A minibinder against glutaredoxin

A tryptophan sits in a loop of the target, glutaredoxin, flanked by a phenylalanine and an arginine. The site continues across a cysteine-bearing loop and a helical surface that offers a tyrosine, a second tryptophan and glutamates. Facing it is a helical minibinder of 86 residues.

Target sequence: MRVPAVTGRDNGGMFGRAKKKDAAKDPAARTVTLIGKPGCHLCDDARAVVEAVCAETGARWEERDILQDEALYKEYWEQIPVVLVDGEQHTFWRVDADRLRRELGA

Starting binder sequence: GGEEEELRELWRAAPEWPLEVVLRAARKLRAGERPSRMEALAFVRLAPSFRRMAREGGQEEALRDLPSAQEIERLKAEARRVLEAS

A model of the two together, with the target as the first chain:
């Protein structure tokens, strides 16, 4: 059913764009997890990107150290740094700020 | 095995991430320079899987920086000679 009146009743034209940015992709409701280890140079590079994007979008972020968790070590030691968004792998090795922003819904 | 345990200890101690070490080893081997034992071991054990991971994971920069599969096999032979000499 189409909106019979001019925009505003069902949030108008923004409704279509809002569907591209559904509630699960509100950045403030998302959590980014950086999996790495101390002394890892590319982990430092990835951390800078994650930190900046989360500060700018309002997403929360956390860091996990594979040296402190054997299950994480076994799963990720070849791929660090790994970036998860709400527990799903977004990327590994290198993080692109624009792609992370888009994944978060920004 | 013993090589697997050695690689695990490599990452606990190393300041670089595994891909960086593999890439540095590749550059040294191509240039006729001697990699360290750590670099040679990492290249031998990880370079093939890292190339596969880069392809499957859409890591285009890494894929461009890694040697081709055929070149990886050639460089592995050189790296193994370094390991045997040490």
């Amino acid at each position: 059913m189409r909106v019979p009146a001019v925009t505003g009743r069902d949030n108008g034209g923004m409704f279509g764009r809002a569907k591209k940015k559904d509630a699960a992709k509100d950045p403030a409701a998302r959590t980014v997890t950086l999996i790495g280890k101390p002394g890892c140079h590319l982990c430092d590079d990835a951390r800078a990107v994650v930190e900046a994007v989360c500060a700018e979008t309002g997403a929360r972020w956390e860091e996990r150290d594979i040296l402190q968790d054997e299950a994480l070590y076994k799963e990720y030691w070849e791929q660090i740094p790994v970036v998860l968004v709400d527990g799903e792998q977004h990327t590994f090795w290198r993080v692109d700020a624009d792609r992370l922003r888009r994944e978060l819904g920004a | 095995g013993g090589e697997e345990e050695e690689l695990r200890e490599l990452w606990r101690a190393a300041p670089e991430w595994p891909l960086e070490v593999v890439l540095r080893a590749a550059r040294k081997l191509r240039a006729g320079e001697r990699p360290s034992r750590m670099e040679a071991l990492a290249f031998v054990r990880l370079a093939p899987s890292f190339r596969r991971m880069a392809r499957e994971g859409g890591q285009e920069e890494a894929l461009r920086d890694l040697p081709s599969a055929q070149e990886i096999e050639r460089l592995k032979a050189e790296a193994r000679r370094v390991l045997e000499a040490s």

Every structure described here, and every gain, loss or neutral result, is a computational estimate rather than a measurement. Each round makes one or two swaps in the current lead, the best design so far, and is judged against it.

1. Binder leucine 19 goes to serine and phenylalanine 50 to methionine. Leu19, in helix 2, rests against target Trp93, while Phe50, in helix 3, meets both Trp93 and Glu78. The predicted binding call for the pair is a loss, and the starting design remains the current lead. The variant cannot be placed on the target with confidence. Thinner nonpolar cover around Trp93 is a plausible cause, but neither swap can be blamed separately.

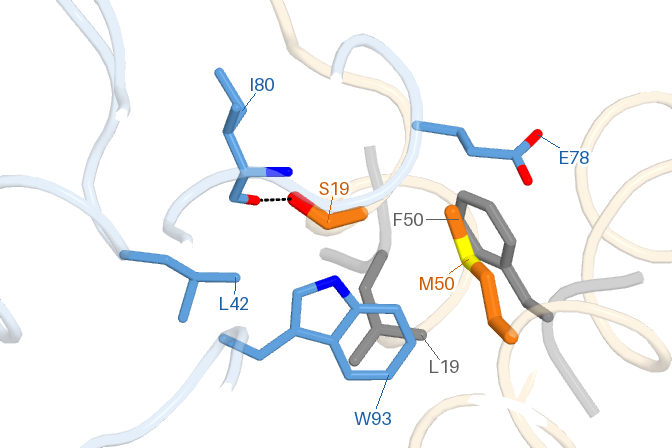
Leucine 19 to serine and phenylalanine 50 to methionine, with old side chains gray, new ones orange, and target Leu42, Glu78, Ile80 and Trp93 blue. The close-ups each come from a single predicted structure, whose polar contacts are dashed; only those that persist from model to model count as bonds in the text.

2. Binder leucine 19, which touches target Trp93, goes to phenylalanine. Once this swap is made, the modelled interaction is preserved at about the level of the current lead, and leucine stays. The ring reaches target Leu42 as well as Trp93, while binder Trp17 leaves target Cys40, Leu42 and Trp93 for Lys37, Ile66 and Tyr73. The gains and losses may simply cancel.

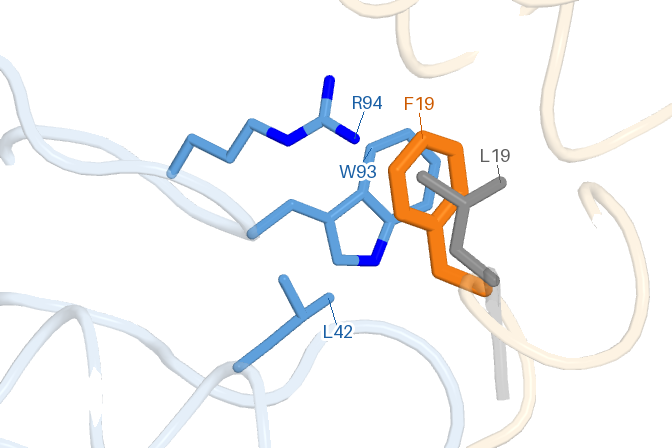
Leucine 19 to phenylalanine, with target Leu42, Trp93 and Arg94.

3. In binder helix 3, alanine 54, which only grazes target Trp93, goes to leucine. Evaluated by computation, the swap hurts binding badly and is dropped. No reliable bound arrangement emerges, so the new contacts are unknown. The alanine may occupy a space too tight for a larger side chain.

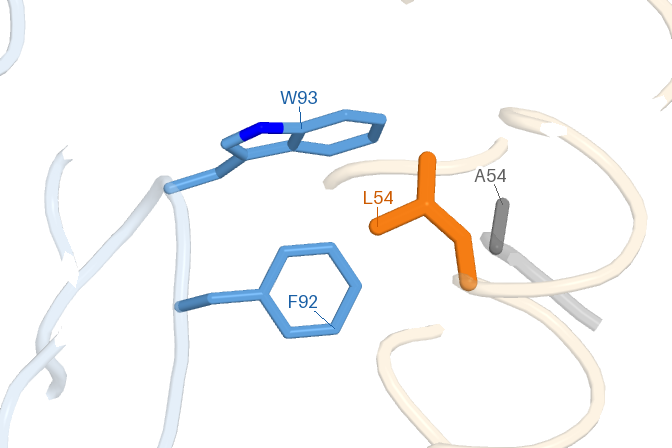
Alanine 54 to leucine, with target Phe92 and Trp93.

4. Binder tryptophan 17 goes to alanine. From the loop after helix 1, the tryptophan touches target Cys40, Leu42, Ile80, Pro81 and Trp93, and hydrogen-bonds to the Ile80 backbone. The variant's predicted interaction gains greatly in strength, and it becomes the current lead. Ala17 touches target Leu42, as binder Leu19 and Glu20 now do, and Glu20 also hydrogen-bonds to that residue's backbone. The bulky indole, for all its contacts, may have kept helix 2 from settling against the target.

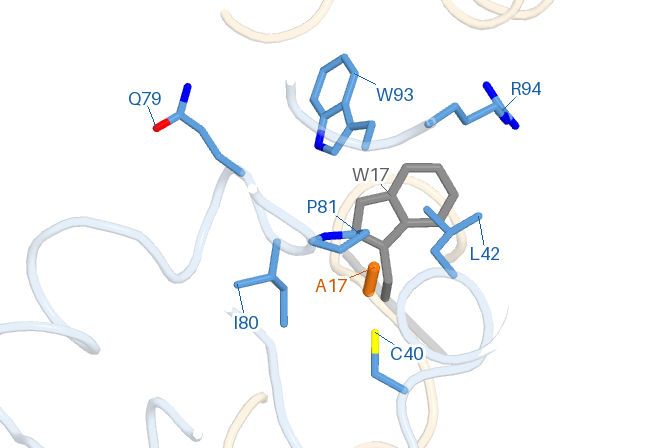
Tryptophan 17 to alanine, with target Cys40, Leu42, Ile80, Pro81 and Trp93.

5. In binder helix 4, alanine 62, which lies against target Trp93, goes to histidine. The short version of the prediction is likely worse binding, so alanine stays. His62 touches target Trp93 and Arg94, but binder Glu61 no longer rests against that arginine. The larger, more polar ring probably crowds a spot that a methyl group already fills.

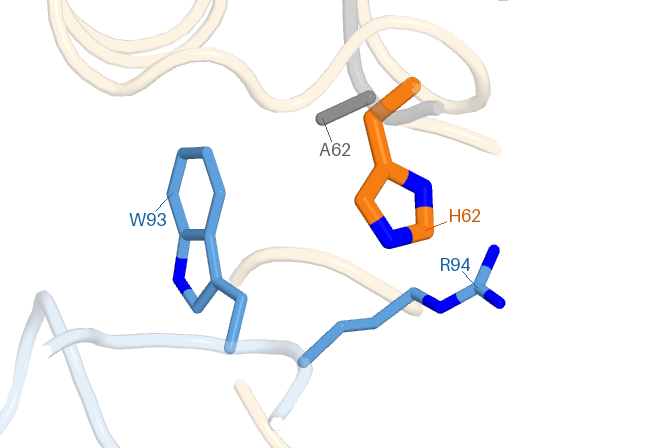
Alanine 62 to histidine, with target Trp93 and Arg94.

6. Binder leucine 19, now in contact with target Leu42 and Trp93, goes to arginine. The computed binding call is a loss, and the swap is set aside. Arginine keeps both contacts but brings its positive charge near target Arg94. Binder Glu20 also loses its hydrogen bond to Leu42, and binder Gln59 its contact with Trp93. Charge repulsion is a likely cause, since the large but neutral phenylalanine is tolerated here in round 2.

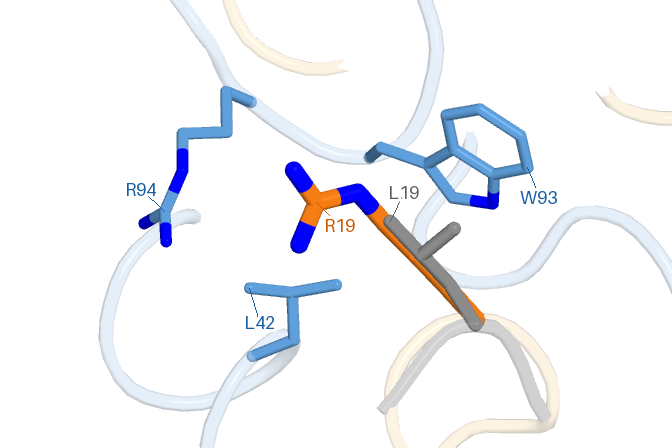
Leucine 19 to arginine, with target Leu42, Trp93 and Arg94.

7. Binder proline 15, a loop residue whose backbone hydrogen-bonds to that of target His41, goes to aspartate. With the swap made, the interaction is expected to hold roughly steady, and the current lead is unchanged. Asp15 only skims target Gly39, Cys40 and His41, and the hydrogen bond from binder Glu20 to target Leu42 disappears. These bonds to the target backbone seem to contribute little.

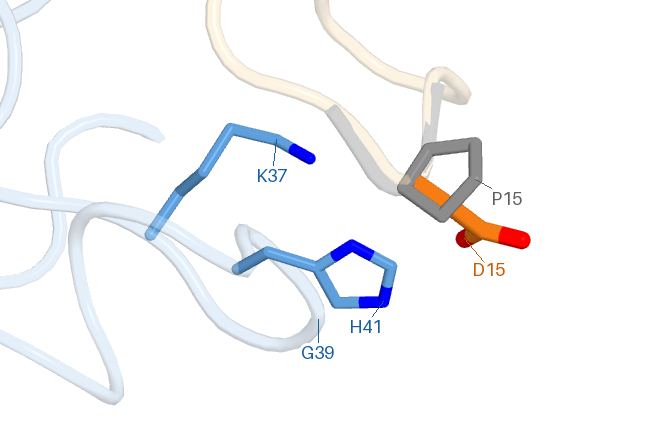
Proline 15 to aspartate, with target Lys37, Gly39 and His41.

8. Binder alanine 54, still at the fringe of target Trp93, goes to valine. In the computed evaluation this hurts binding severely, and alanine is retained. Val54 makes fuller contact with Trp93, but distant contacts vanish: binder Trp11 and Glu20 lose hydrogen bonds to target Lys37 and Leu42, and binder Arg12 parts from target Leu67. Together with the leucine result, this suggests that added bulk at position 54 disturbs the seating of the whole binder.

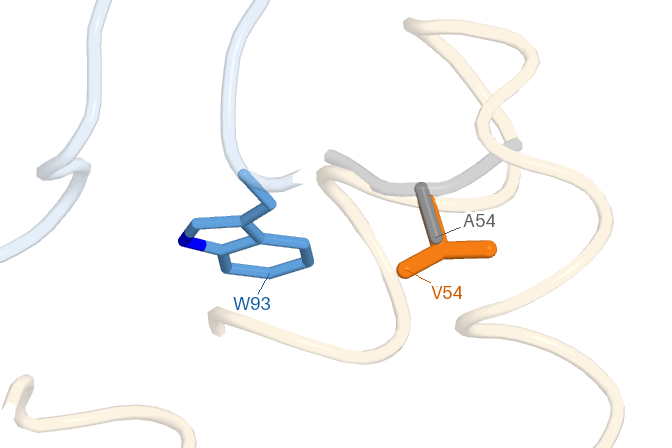
Alanine 54 to valine, with target Trp93.

9. Binder serine 49 goes to lysine and aspartate 65 to glutamate. Ser49, in helix 3, has no lasting target contact, and Asp65, in helix 4, hardly reaches target Arg94. The modelled interaction gains strength over the current lead, and both swaps are carried forward. Lys49 lies along target Glu78 and forms a salt bridge with it, while Glu65 takes over the bridge to Arg94 from binder Glu61. Hydrogen bonds to target Lys37 and Leu42 are lost. Longer charged side chains probably reach their partners more easily, though the credit cannot be divided between them.

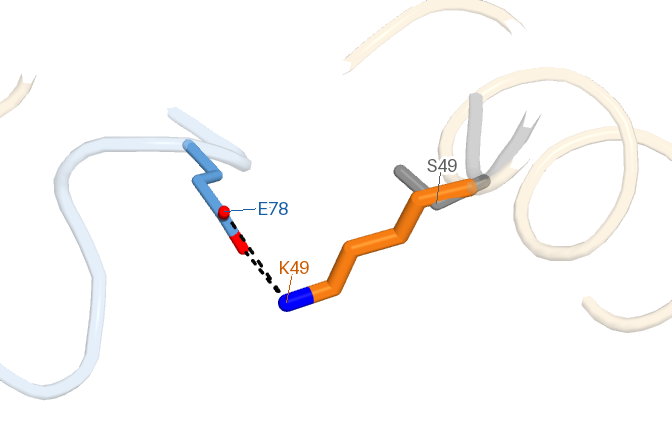
Serine 49 to lysine, with target Glu78.

10. In binder helix 1, arginine 8 goes to alanine. The arginine leans on target Tyr73 and Trp77, and its backbone hydrogen-bonds to Tyr73. In short, the prediction is likely no change, and the swap is not kept. Ala8 retains the backbone bond and the Trp77 contact, which suggests that most of the long side chain is dispensable.

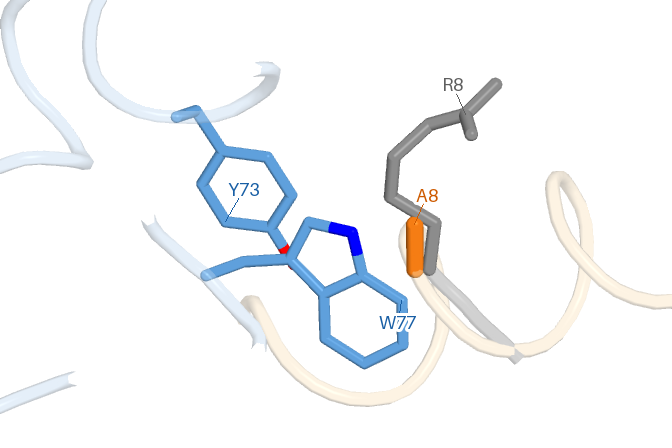
Arginine 8 to alanine, with target Tyr73 and Trp77.

11. Binder glutamate 9, a helix 1 residue with no persistent target contact, goes to phenylalanine. The predicted binding call is no change, so the current lead stands. The phenylalanine finds no steady partner either. Even a sharp change in chemistry appears to matter little this far from the target.

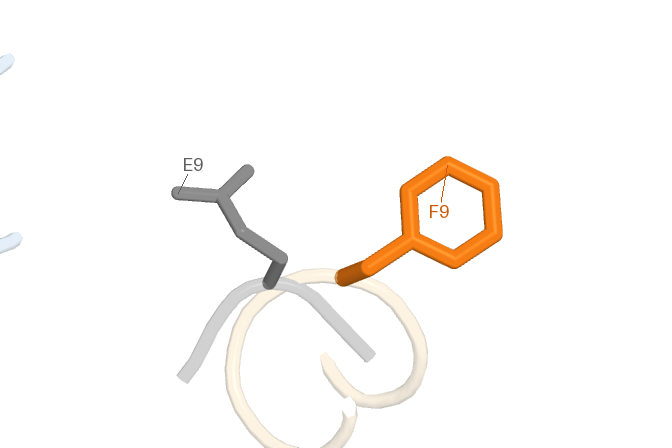
Glutamate 9 to phenylalanine, with no target residue near enough to be drawn.

12. Binder arginine 8 goes to tryptophan and arginine 12 to tyrosine. Both helix 1 arginines touch target Tyr73 and bond to it through their backbones; Arg8 also meets target Trp77, while Arg12 meets Leu67 and forms a salt bridge with Glu70. Once the swaps are made, the computed interaction is essentially preserved, and neither is adopted. Both rings keep the Tyr73 contacts, Trp8 reaches target Lys74, and Tyr12 hydrogen-bonds to the Leu67 backbone. These additions, with others at target Lys37 and Ile80, may offset the missing salt bridge.

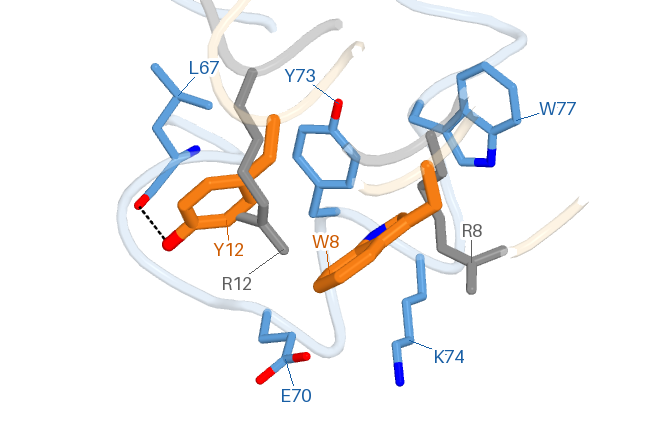
Arginine 8 to tryptophan and arginine 12 to tyrosine, with target Leu67, Glu70, Tyr73, Lys74 and Trp77.

13. Binder glutamine 59 goes to serine. From the loop between helices 3 and 4, the glutamine hydrogen-bonds to target Thr91 and the Phe92 backbone, and lies against Phe92 and Trp93. On evaluation, the swap is predicted to hurt binding, and glutamine stays. Ser59 merely brushes Trp93, although binder Trp11 regains its backbone bond to target Lys37. Serine is polar too, but apparently too short to reach the amide's partners.

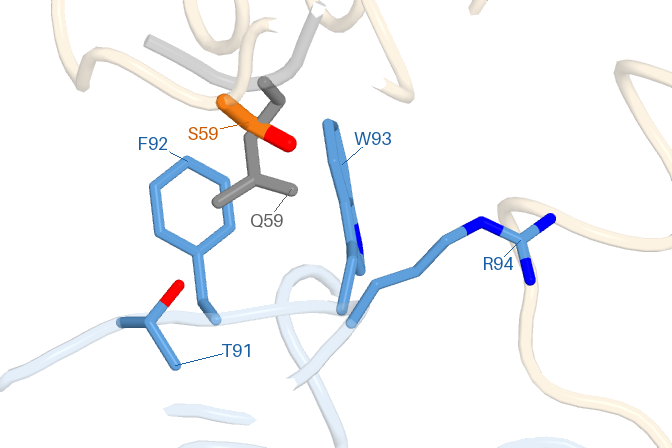
Glutamine 59 to serine, with target Thr91, Phe92, Trp93 and Arg94.

14. In binder helix 1, tryptophan 11, which rests on target Trp77, goes to methionine. This variant's interaction gains predicted strength, making it the current lead. Met11 keeps the Trp77 contact, and its backbone and that of binder Glu16 hydrogen-bond to target Lys37. Binder Gln59 adds a bond to the backbone of target Arg94. The flexible side chain may permit a closer fit, enough to outweigh binder Glu4 approaching the like charge of target Glu78.

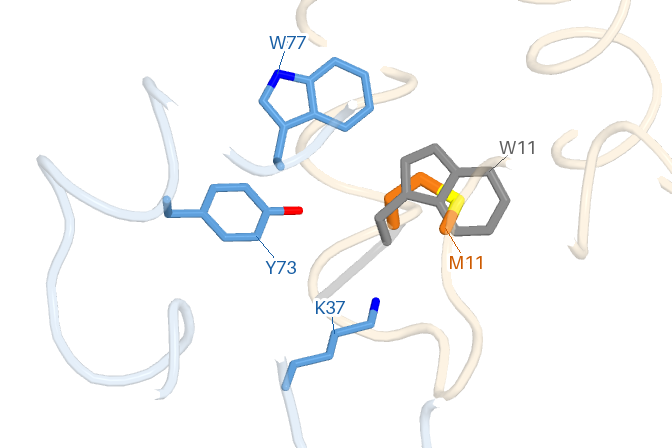
Tryptophan 11 to methionine, with target Lys37, Tyr73 and Trp77.

15. Binder arginine 8, still against target Tyr73 and Trp77, goes to valine. The short version is likely no change in computed binding, and arginine remains. Valine keeps both contacts and the backbone bond to Tyr73. Elsewhere, binder Pro18 reaches target Ile80 and binder Glu4 leaves target Glu78, while binder Gln59 loses its bond to target Arg94. Side-chain identity again seems unimportant at position 8.

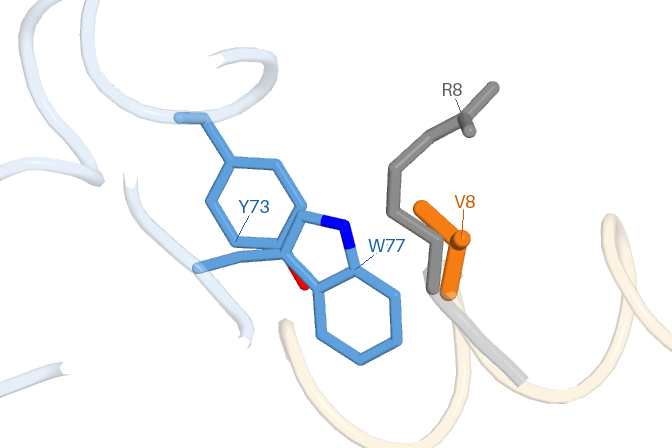
Arginine 8 to valine, with target Tyr73 and Trp77.

16. In binder helix 2, glutamate 20, which touches target Leu42, goes to leucine. The modelled binding call is a large loss, and glutamate is kept. Leu20 still touches Leu42. Binder Glu65 and Leu66 meet target Trp93 as binder Phe50 leaves it, and binder Glu16 and Ala17 lose their respective contacts with target Lys37 and Ile80. The interface may shift unfavorably, but the local contact does not explain so large a drop.

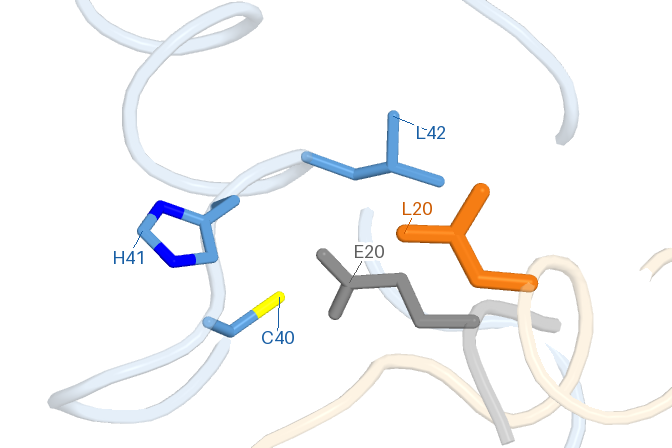
Glutamate 20 to leucine, with target Cys40, His41 and Leu42.

17. Binder arginine 12 goes to glutamine and glycine 57 to tryptophan. Arg12 pairs with target Glu70 and contacts Tyr73, while Gly57, in helix 3, scarcely meets target Phe92. With both swaps made, the predicted interaction stays about level with the current lead, and neither is carried forward. Gln12 keeps the contact and backbone bond with Tyr73 but lacks the salt bridge, and Trp57 lies against target Gln89 and Phe92. The two effects may cancel, or both may be small.

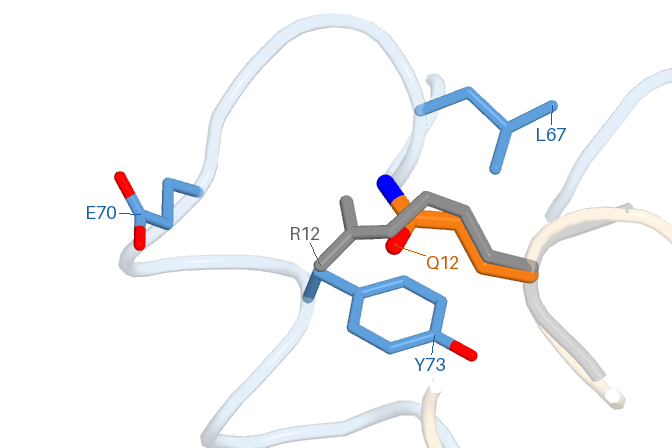
Arginine 12 to glutamine, with target Leu67, Glu70 and Tyr73.

The best design overall is the lead from round 14, which carries tryptophan 11 to methionine, tryptophan 17 to alanine, serine 49 to lysine and aspartate 65 to glutamate. It is predicted to bind far better than the start, and its interface is modelled with confidence.

Final binder sequence: GGEEEELRELMRAAPEAPLEVVLRAARKLRAGERPSRMEALAFVRLAPKFRRMAREGGQEEALRELPSAQEIERLKAEARRVLEAS

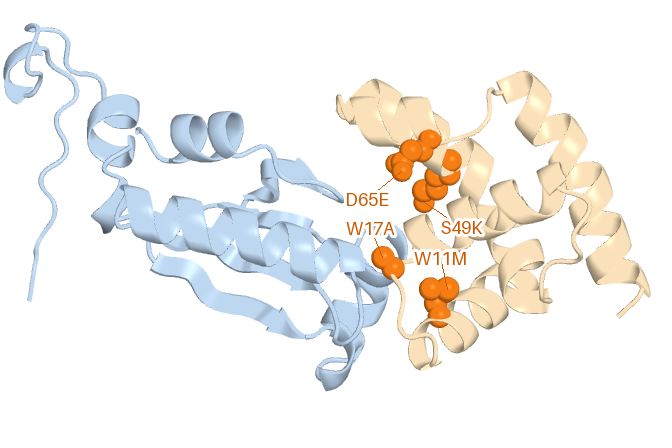
The whole final complex, with the target pale blue, the binder pale orange and the side chains that differ from the start as orange spheres.

The predictions favor a close, nonpolar surround for target Trp93, supplied by binder Leu19, Phe50, Met53 and Ala62. Position 19 suits leucine and tolerates phenylalanine, while positions 54 and 62 do best as alanine. Beside this patch, binder Gln59 provides the reach to hydrogen-bond with target Thr91 and the nearby backbone. Binder Lys49 and Glu65, tested only together, complement the charges of target Glu78 and Arg94.

Binder helix 1 covers target Tyr73 and Trp77 through positions 7, 8, 11 and 12. Methionine is favored over tryptophan at 11, whereas 8 and 12 accept varied side chains, all of which keep the backbone bonds to Tyr73. Near target Leu42 and Ile80, the predictions favor a small residue at binder position 17 and glutamate over leucine at 20. They argue against bulk at 17, 54 or 62, a positive charge at 19 and a short side chain at 59, even where a larger residue would touch more of the target.